A binder for ThiS, the sulfur carrier protein of Bacteroides, has to recognize a patchwork of chemistry. The site combined hydrophobic side chains on short strands with loops that exposed backbone polar groups, and arginines stood at its margin. Nonpolar surface had to be covered without stranding a polar group in need of a partner.

The target sequence was: MKVQVNDKEVEVSPSFTLQQLIPYLDLPTQGIAVAVNNRMIPRTDWESHALHENDRIVIIKAACGG

The starting design, a 93-residue minibinder, was: SLFSSREIRRILEEIIERLANSLSISDESIRALIQASESPGGRRIFVNLLRKVSITEKVRIYANMEMALEKRLPPKIAERVSDRLMEVFNESQ

The two are predicted to dock like this:
């Protein structure tokens, strides 16, 4: 199935969760925030948040120079 | 109040500056609105202003704030402040 991450199309397995998406994109779990379809999702909900076809996902990493 | 700590206030100054720039109003106005947001009436006004801020900018502000809080505060306190901010941002969508 296909989702959009920061306006880029990404193909993932059916029943993928936010918790699975983060390492799939080679991202750290610290210092990032996530919204799905204009709603921010708390870290405690990432494991249970299933993705669906054409979800629009925004993932931003904190601006850390160190 | 979660926002009364001097350390939390210092961290929130970055948020105030970014919101003021996004909304073209003064830092003092944003600071007053954040302080008032503990009441239902003040919270409503703040949420309505935040509707003008894009979801991308809200996520960016949140990511930076969460990281700053985590570095400066005990984990449970940082989590509570972050959760309150996320509630407000989501209500404004």
């Amino acid at each position: 199935m296909k989702v959009q991450v920061n306006d880029k199309e990404v193909e993932v397995s059916p029943s993928f969760t936010l918790q699975q998406l983060i390492p799939y994109l080679d991202l750290p779990t610290q210092g990032i925030a996530v919204a799905v379809n204009n709603r921010m999702i708390p870290r405690t909900d990432w494991e249970s948040h299933a993705l669906h076809e054409n979800d629009r996902i925004v993932i931003i990493k904190a601006a850390c120079g160190g | 109040s979660l926002f009364s700590s001097r350390e939390i206030r210092r961290i929130l100054e970055e948020i105030i500056e970014r919101l003021a720039n996004s909304l073209s109003i003064s830092d003092e106005s944003i600071r007053a609105l954040i302080q008032a947001s503990e009441s239902p009436g003040g919270r409503r006004i703040f949420v309505n202003l935040l509707r003008k801020v894009s979801i991308t900018e809200k996520v960016r502000i949140y990511a930076n704030m969460e990281m700053a809080l985590e570095k400066r505060l005990p984990p449970k306190i940082a989590e509570r402040v972050s959760d309150r901010l996320m509630e407000v941002f989501n209500e404004s969508q």

Nothing here was measured: the structures were modelled, and every effect on binding was judged from the score a structure prediction model gave the interface.

The starting design met the target mainly through its fourth and fifth helices. It served as the first parent sequence, and a variant replaced its parent only by outscoring it.

The first variant carried F89→H, in the binder's fifth helix, where the phenylalanine lay against target M40. Predicted affinity fell. The histidine only grazed M40, and although binder E79 gained a salt bridge to target R43, binder M86 lost target I41 and binder Q93 lost its hydrogen bond to the backbone of target N38. A smaller, polar ring was probably a poor cover for methionine.

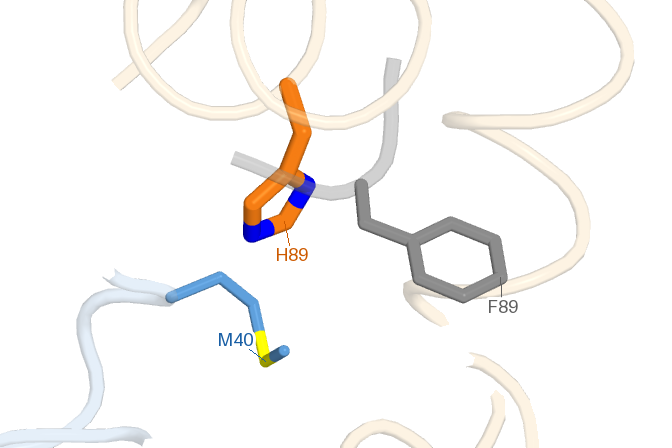
F89→H beside target M40, with the old binder laid onto the new pose, the old side chain in gray, the new in orange and target residues in blue. These views use one predicted model apiece and draw its polar contacts as dashes; the discussion ignores those that don't recur across predictions.

V59→I, Y62→D and M67→W were made together in the fourth helix. V59 had sat among target A33, M40, V58 and I60, while Y62 touched target A33 and M40, and M67 touched target A62. The variant scored far below the parent sequence, and the model could not place it with confidence. Crowding or a charge on nonpolar surface could have been responsible, but no single change could be blamed.

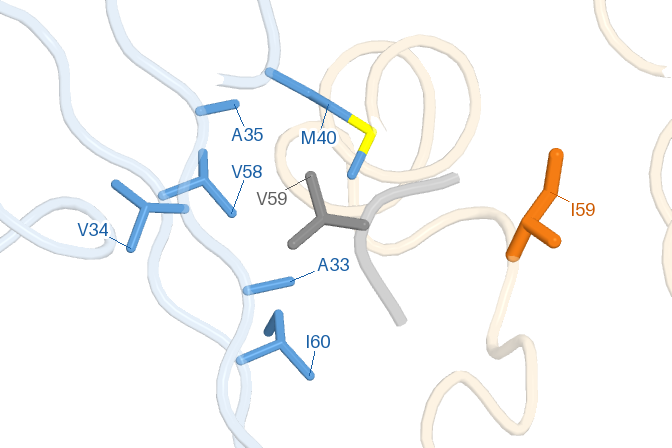
V59→I near target A33, M40, V58 and I60, with the variant laid onto the earlier design's pose.

F89→L put an aliphatic side chain in place of the ring that met target M40. The prediction was essentially unchanged, and the parent sequence stayed. Leucine kept the contact that histidine had nearly lost, suggesting that hydrophobicity mattered more here than aromaticity.

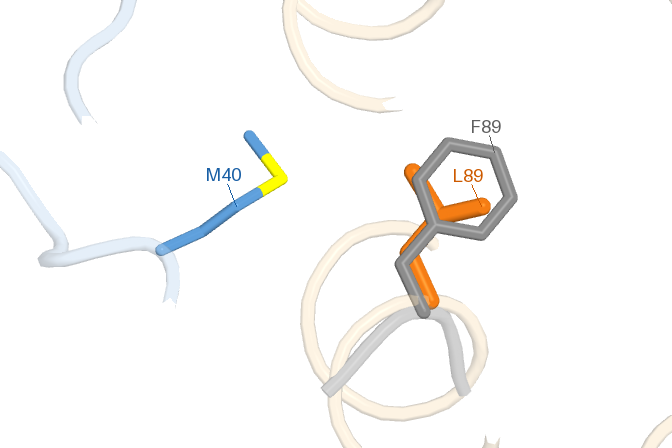
F89→L beside target M40.

N64→L altered a fourth-helix asparagine that touched target A62 and hydrogen-bonded to the backbone of target A63. This variant came out ahead in the prediction and became the parent sequence. Leucine gave up the hydrogen bond but lay against both target A62 and C64, so added nonpolar contact may have repaid the loss in this setting.

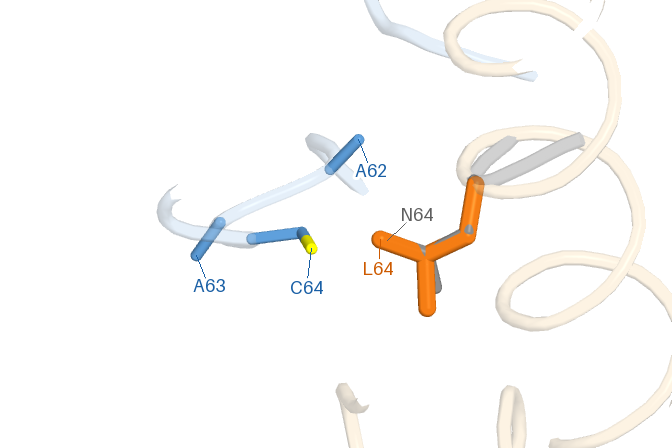
N64→L beside target A62, A63 and C64.

Another variant combined L23→M, N90→D and Q93→F. The loop residue L23 had no steady contact, N90 lay against target R39 and M40 and hydrogen-bonded to the M40 backbone, and the terminal Q93 skimmed target N38. It was a much poorer predicted binder. M23 stayed clear, D90 kept the old contacts and added a salt bridge to target R39, and F93 rested on target N38 and M40. However, binder I55 lost target A35 and N38, and binder F89 lost target M40. The new contacts seemed to come at the expense of established packing.

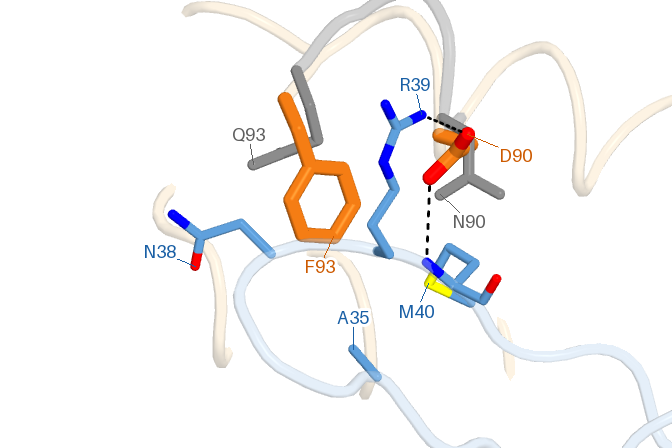
N90→D and Q93→F near target N38, R39 and M40.

L23→P, L64→M and M67→Q changed the same loop residue and two side chains that each touched target A62 and C64. The variant scored level with the parent sequence and was not kept. P23 brushed target G65, M64 met target A62 and A63, and Q67 held only target A62. This edge of the interface appeared to accept varied chemistry.

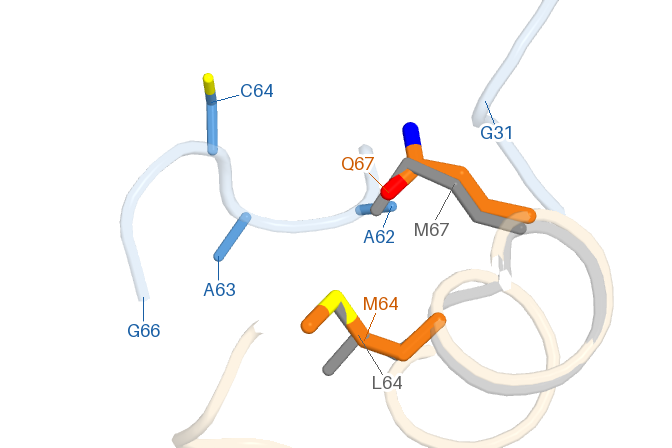
L64→M and M67→Q near target A62, A63 and C64.

A63→S added a hydroxyl to the binder's fourth-helix alanine, which rested on target A62. The result was inferior by the score. Serine kept that contact, so the contacts offered no explanation, though burying a hydroxyl or weakening the helix could have carried a cost.

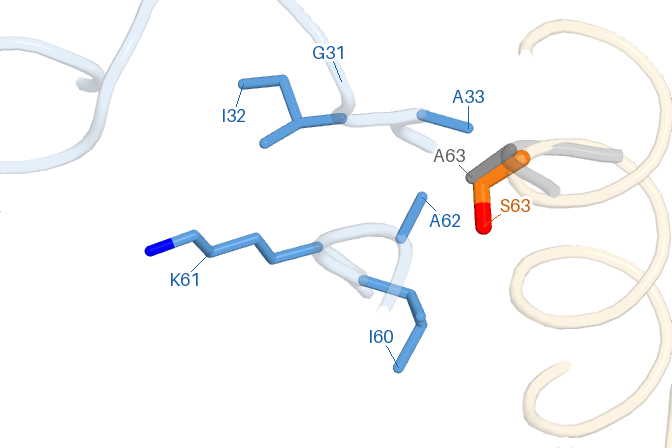
Binder A63→S near target G31, A33 and A62.

Y62→H, F89→W and N90→T replaced three binder residues that all touched target M40, with N90 also bonding to its backbone and meeting target R39. Predicted affinity fell steeply, and no reliable pose emerged. Reshaping several sides of the methionine's enclosure at once may have been too much, but the individual effects were inseparable.

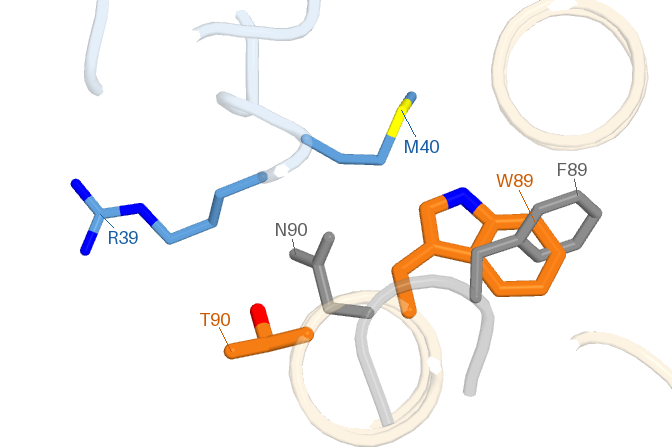
N90→T and F89→W near target R39 and M40.

I55→Y changed a fourth-helix residue seated on target A35 and N38. The variant came out far behind in the prediction. Tyrosine retained only N38, and binder V59 lost target V58 while binder M67 picked up target G31. The large ring probably fitted poorly over A35 and shifted the helix.

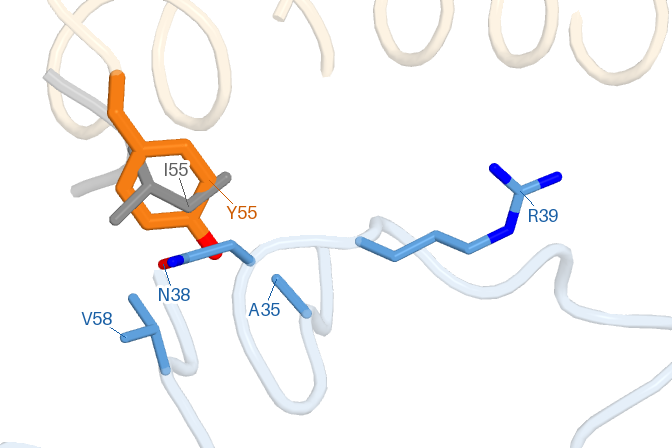
I55→Y near target A35, N38 and V58.

N90→D was then made alone, at the asparagine that touched target R39 and M40 and bonded to the M40 backbone. It scored far below the parent sequence. Aspartate formed a salt bridge with target R39 but lost its other contacts, and binder M86 lost target I41. Binder Q93 moved onto R39 and took over the backbone bond. Both aspartate variants had thus gained the ion pair and fared badly, suggesting that a neutral amide, able to donate as well as accept hydrogen bonds, suited this stretch of backbone better than a charge.

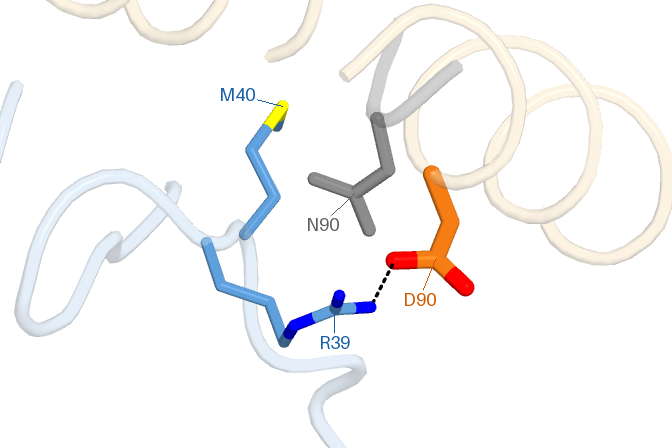
N90→D beside target R39 and M40.

S22→G removed a binder loop side chain that made only glancing contact with target C64. Predicted affinity held steady, and the change was dropped. Glycine made no lasting contact, and there had apparently been little to lose.

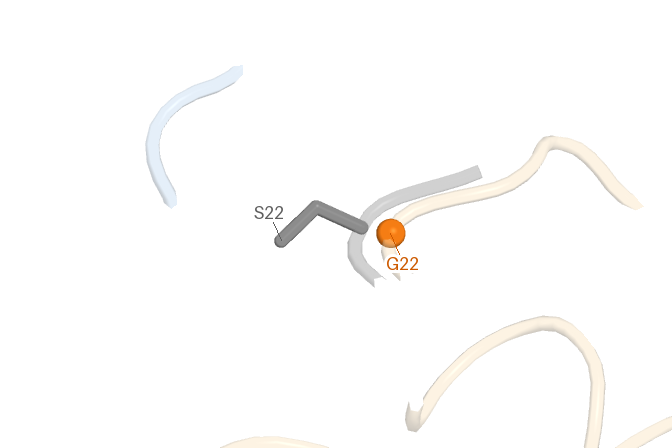
S22→G, with no target residue close enough to be drawn.

A63→D, M86→W and N90→Q came as a set. Binder A63 had rested on target A62, M86 had spanned target M40, I41 and P42, and N90 had held target R39 and M40. The set was far inferior by the score, and its placement was uncertain. Every change added bulk at a contact and one added charge, so there were several plausible causes.

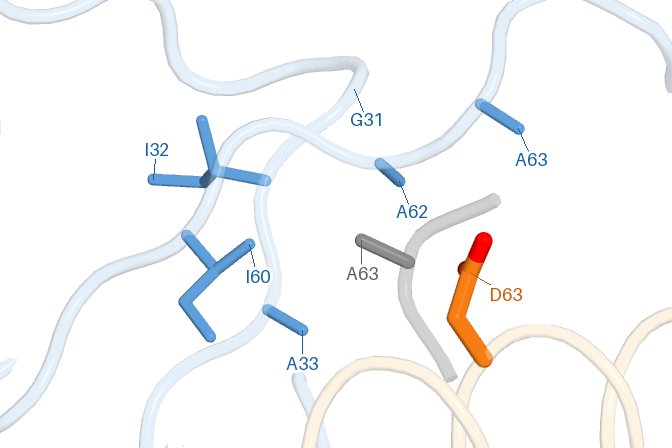
Binder A63→D near target G31, A33 and A62.

I55→L exchanged the side chain on target A35 and N38 for its isomer. The variant was a poorer predicted binder. Like tyrosine, leucine kept N38 and lost A35. Since size and hydrophobicity were conserved, isoleucine's branch close to the backbone probably supplied the fit.

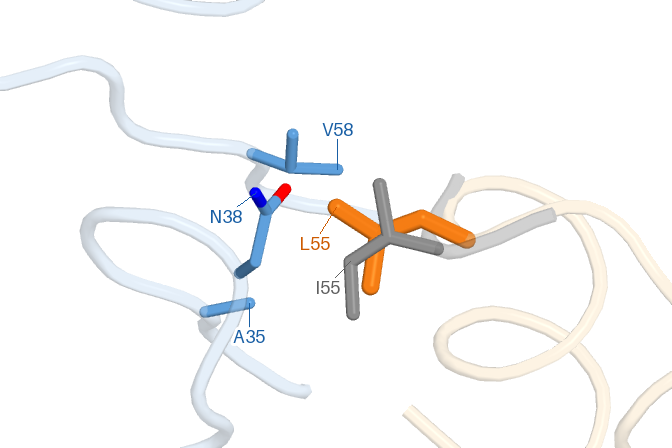
I55→L near target A35, N38 and V58.

L23→I made the opposite exchange in the binder loop, where leucine had no regular partner on the target. The score hardly moved, and the parent sequence stood. Isoleucine found no partner either, so branching presumably mattered little away from the interface.

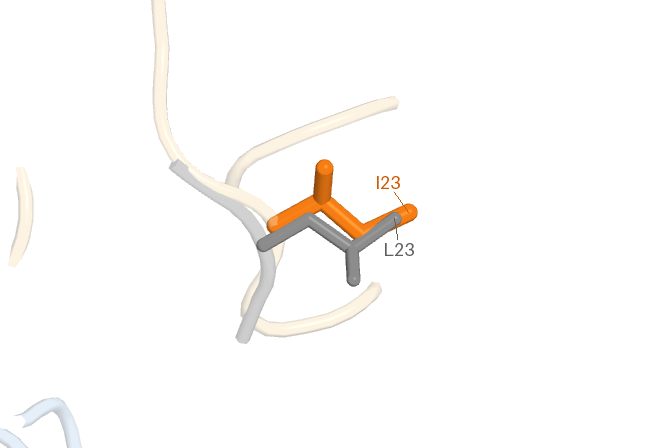
L23→I, with no target residue close enough to be drawn.

I11→L, L64→N and M67→V were introduced together. I11 lay in the binder's first helix with no steady target contact, while L64 and M67 both touched target A62 and C64. Predicted affinity rose, and this variant became the parent sequence. L11 stayed off the interface, N64 restored the hydrogen bond to the backbone of target A63, and both N64 and V67 met target A62. Because asparagine had earlier been outscored by leucine, the preference at 64 may have depended on the accompanying changes, and none could take the credit alone.

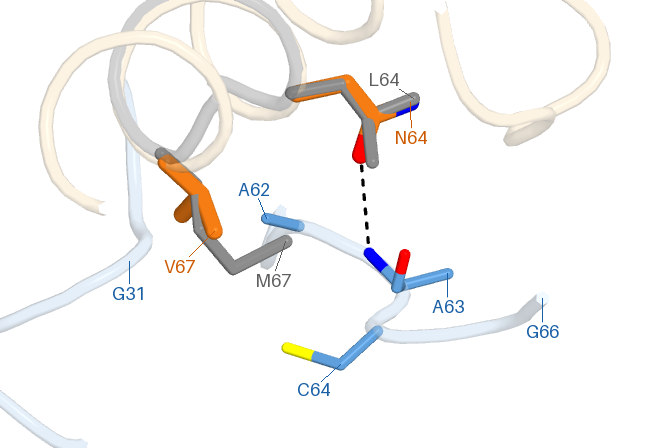
M67→V and L64→N near target A62, A63 and C64.

A63→Q lengthened the binder alanine that faced target A62. The variant fell far behind in the prediction. Glutamine kept A62, reached target G31, I32 and A33, and hydrogen-bonded to the backbone of G31 and A33, while binder V67 lost target A62. The extra contacts did not account for the decline. Taken with the serine result, it suggested a close approach suited to a small, nonpolar side chain.

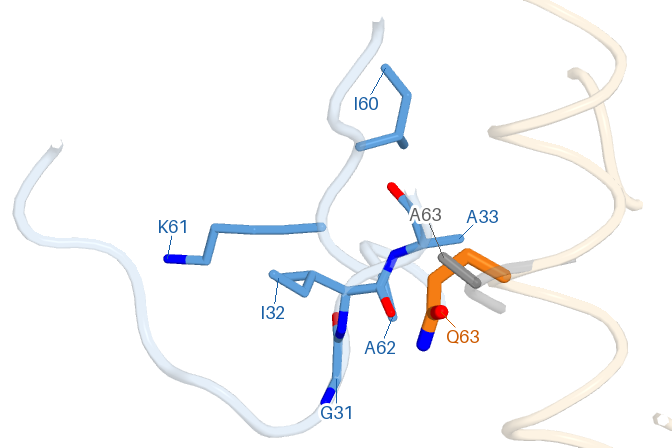
Binder A63→Q near target G31, I32, A33 and A62.

Y62→F took the hydroxyl from the binder ring lying on target M40. The two sequences scored about equally, and tyrosine was retained. Phenylalanine made the same contact, implying that the ring did the work.

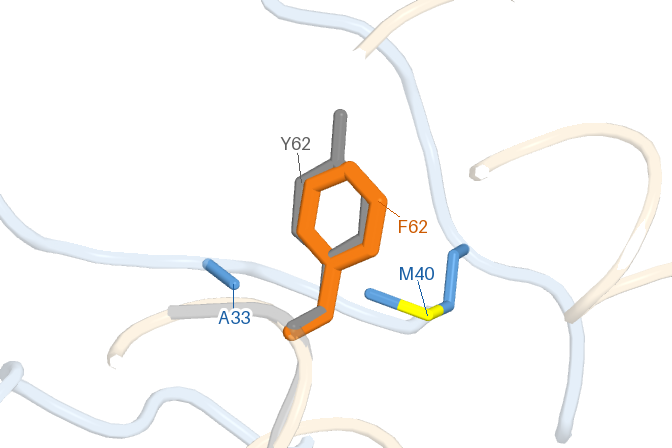
Y62→F beside target A33 and M40.

L11→I, S22→N and V67→M changed one binder residue away from the interface, one that grazed target A63, and one that touched target A62. The prediction was a draw, so the parent sequence remained. I11 made no contact, N22 settled against target A63, and M67 kept target A62. This variant differed from the starting design only at 22, so either N22 offset the two reversions or the advantage of L11 and V67 was less secure than it had seemed.

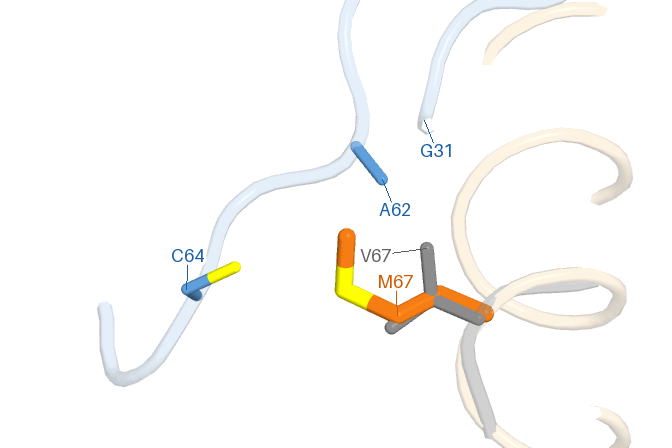
V67→M near target G31, A62 and C64.

S24→N, Y62→W and Q93→N formed another variant. Binder S24 had brushed target G66, Y62 lay on target M40, and Q93 touched target N38 and bonded to its backbone. It scored far below the parent sequence. N24 lost touch with the target, W62 covered target A33 as well as M40, N93 preserved both N38 interactions, and binder V67 lost target A62. The larger ring may have displaced the helix, though it was never tested alone.

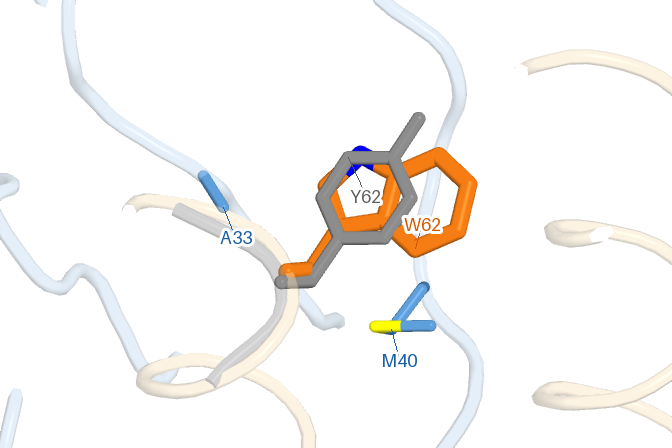
Y62→W beside target A33 and M40.

The best design overall was the variant made by I11→L, L64→N and M67→V. With position 64 back at asparagine, it differed from the start only by I11→L and M67→V. It was far superior to the start by the score, and its interface was predicted with confidence, although the contacts did little to explain so large a gain.

Its sequence was: SLFSSREIRRLLEEIIERLANSLSISDESIRALIQASESPGGRRIFVNLLRKVSITEKVRIYANMEVALEKRLPPKIAERVSDRLMEVFNESQ

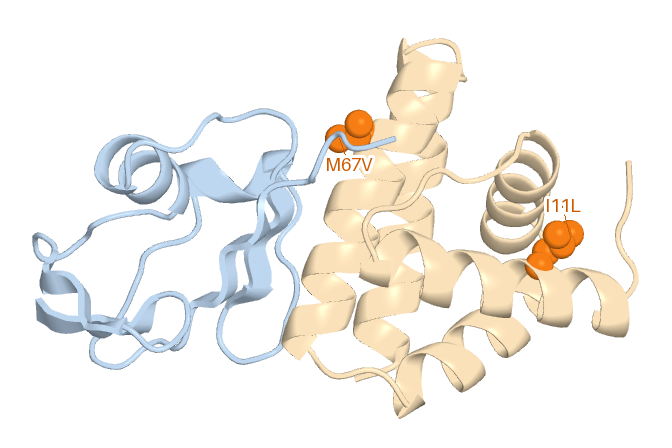
The whole final complex, with the target in pale blue, the binder in pale orange and the side chains that differ from the start as orange spheres.

The predictions favored a binder that enclosed target M40 in nonpolar side chains. Binder V59 joined that methionine to target A33, V58 and I60, and binder M86 joined it to target P42. Binder position 62 accepted tyrosine or phenylalanine, and 89 accepted phenylalanine or leucine. Shape mattered at binder 55, where isoleucine reached target A35, and at binder 63, where alanine faced target A62.

Among polar contacts, the predictions favored neutral asparagine at binder 90, against the backbone of target M40. The best design also kept binder Q93 bonded to the backbone of target N38 and binder E66 paired with target R43, although neither was tested alone. Binder positions 64 and 67 tolerated several side chains, as did loop positions 22 and 23. The changes to avoid, by these predictions, were histidine at 89, leucine or tyrosine at 55, larger or polar residues at 63, and aspartate at 90, even with its salt bridge to target R39.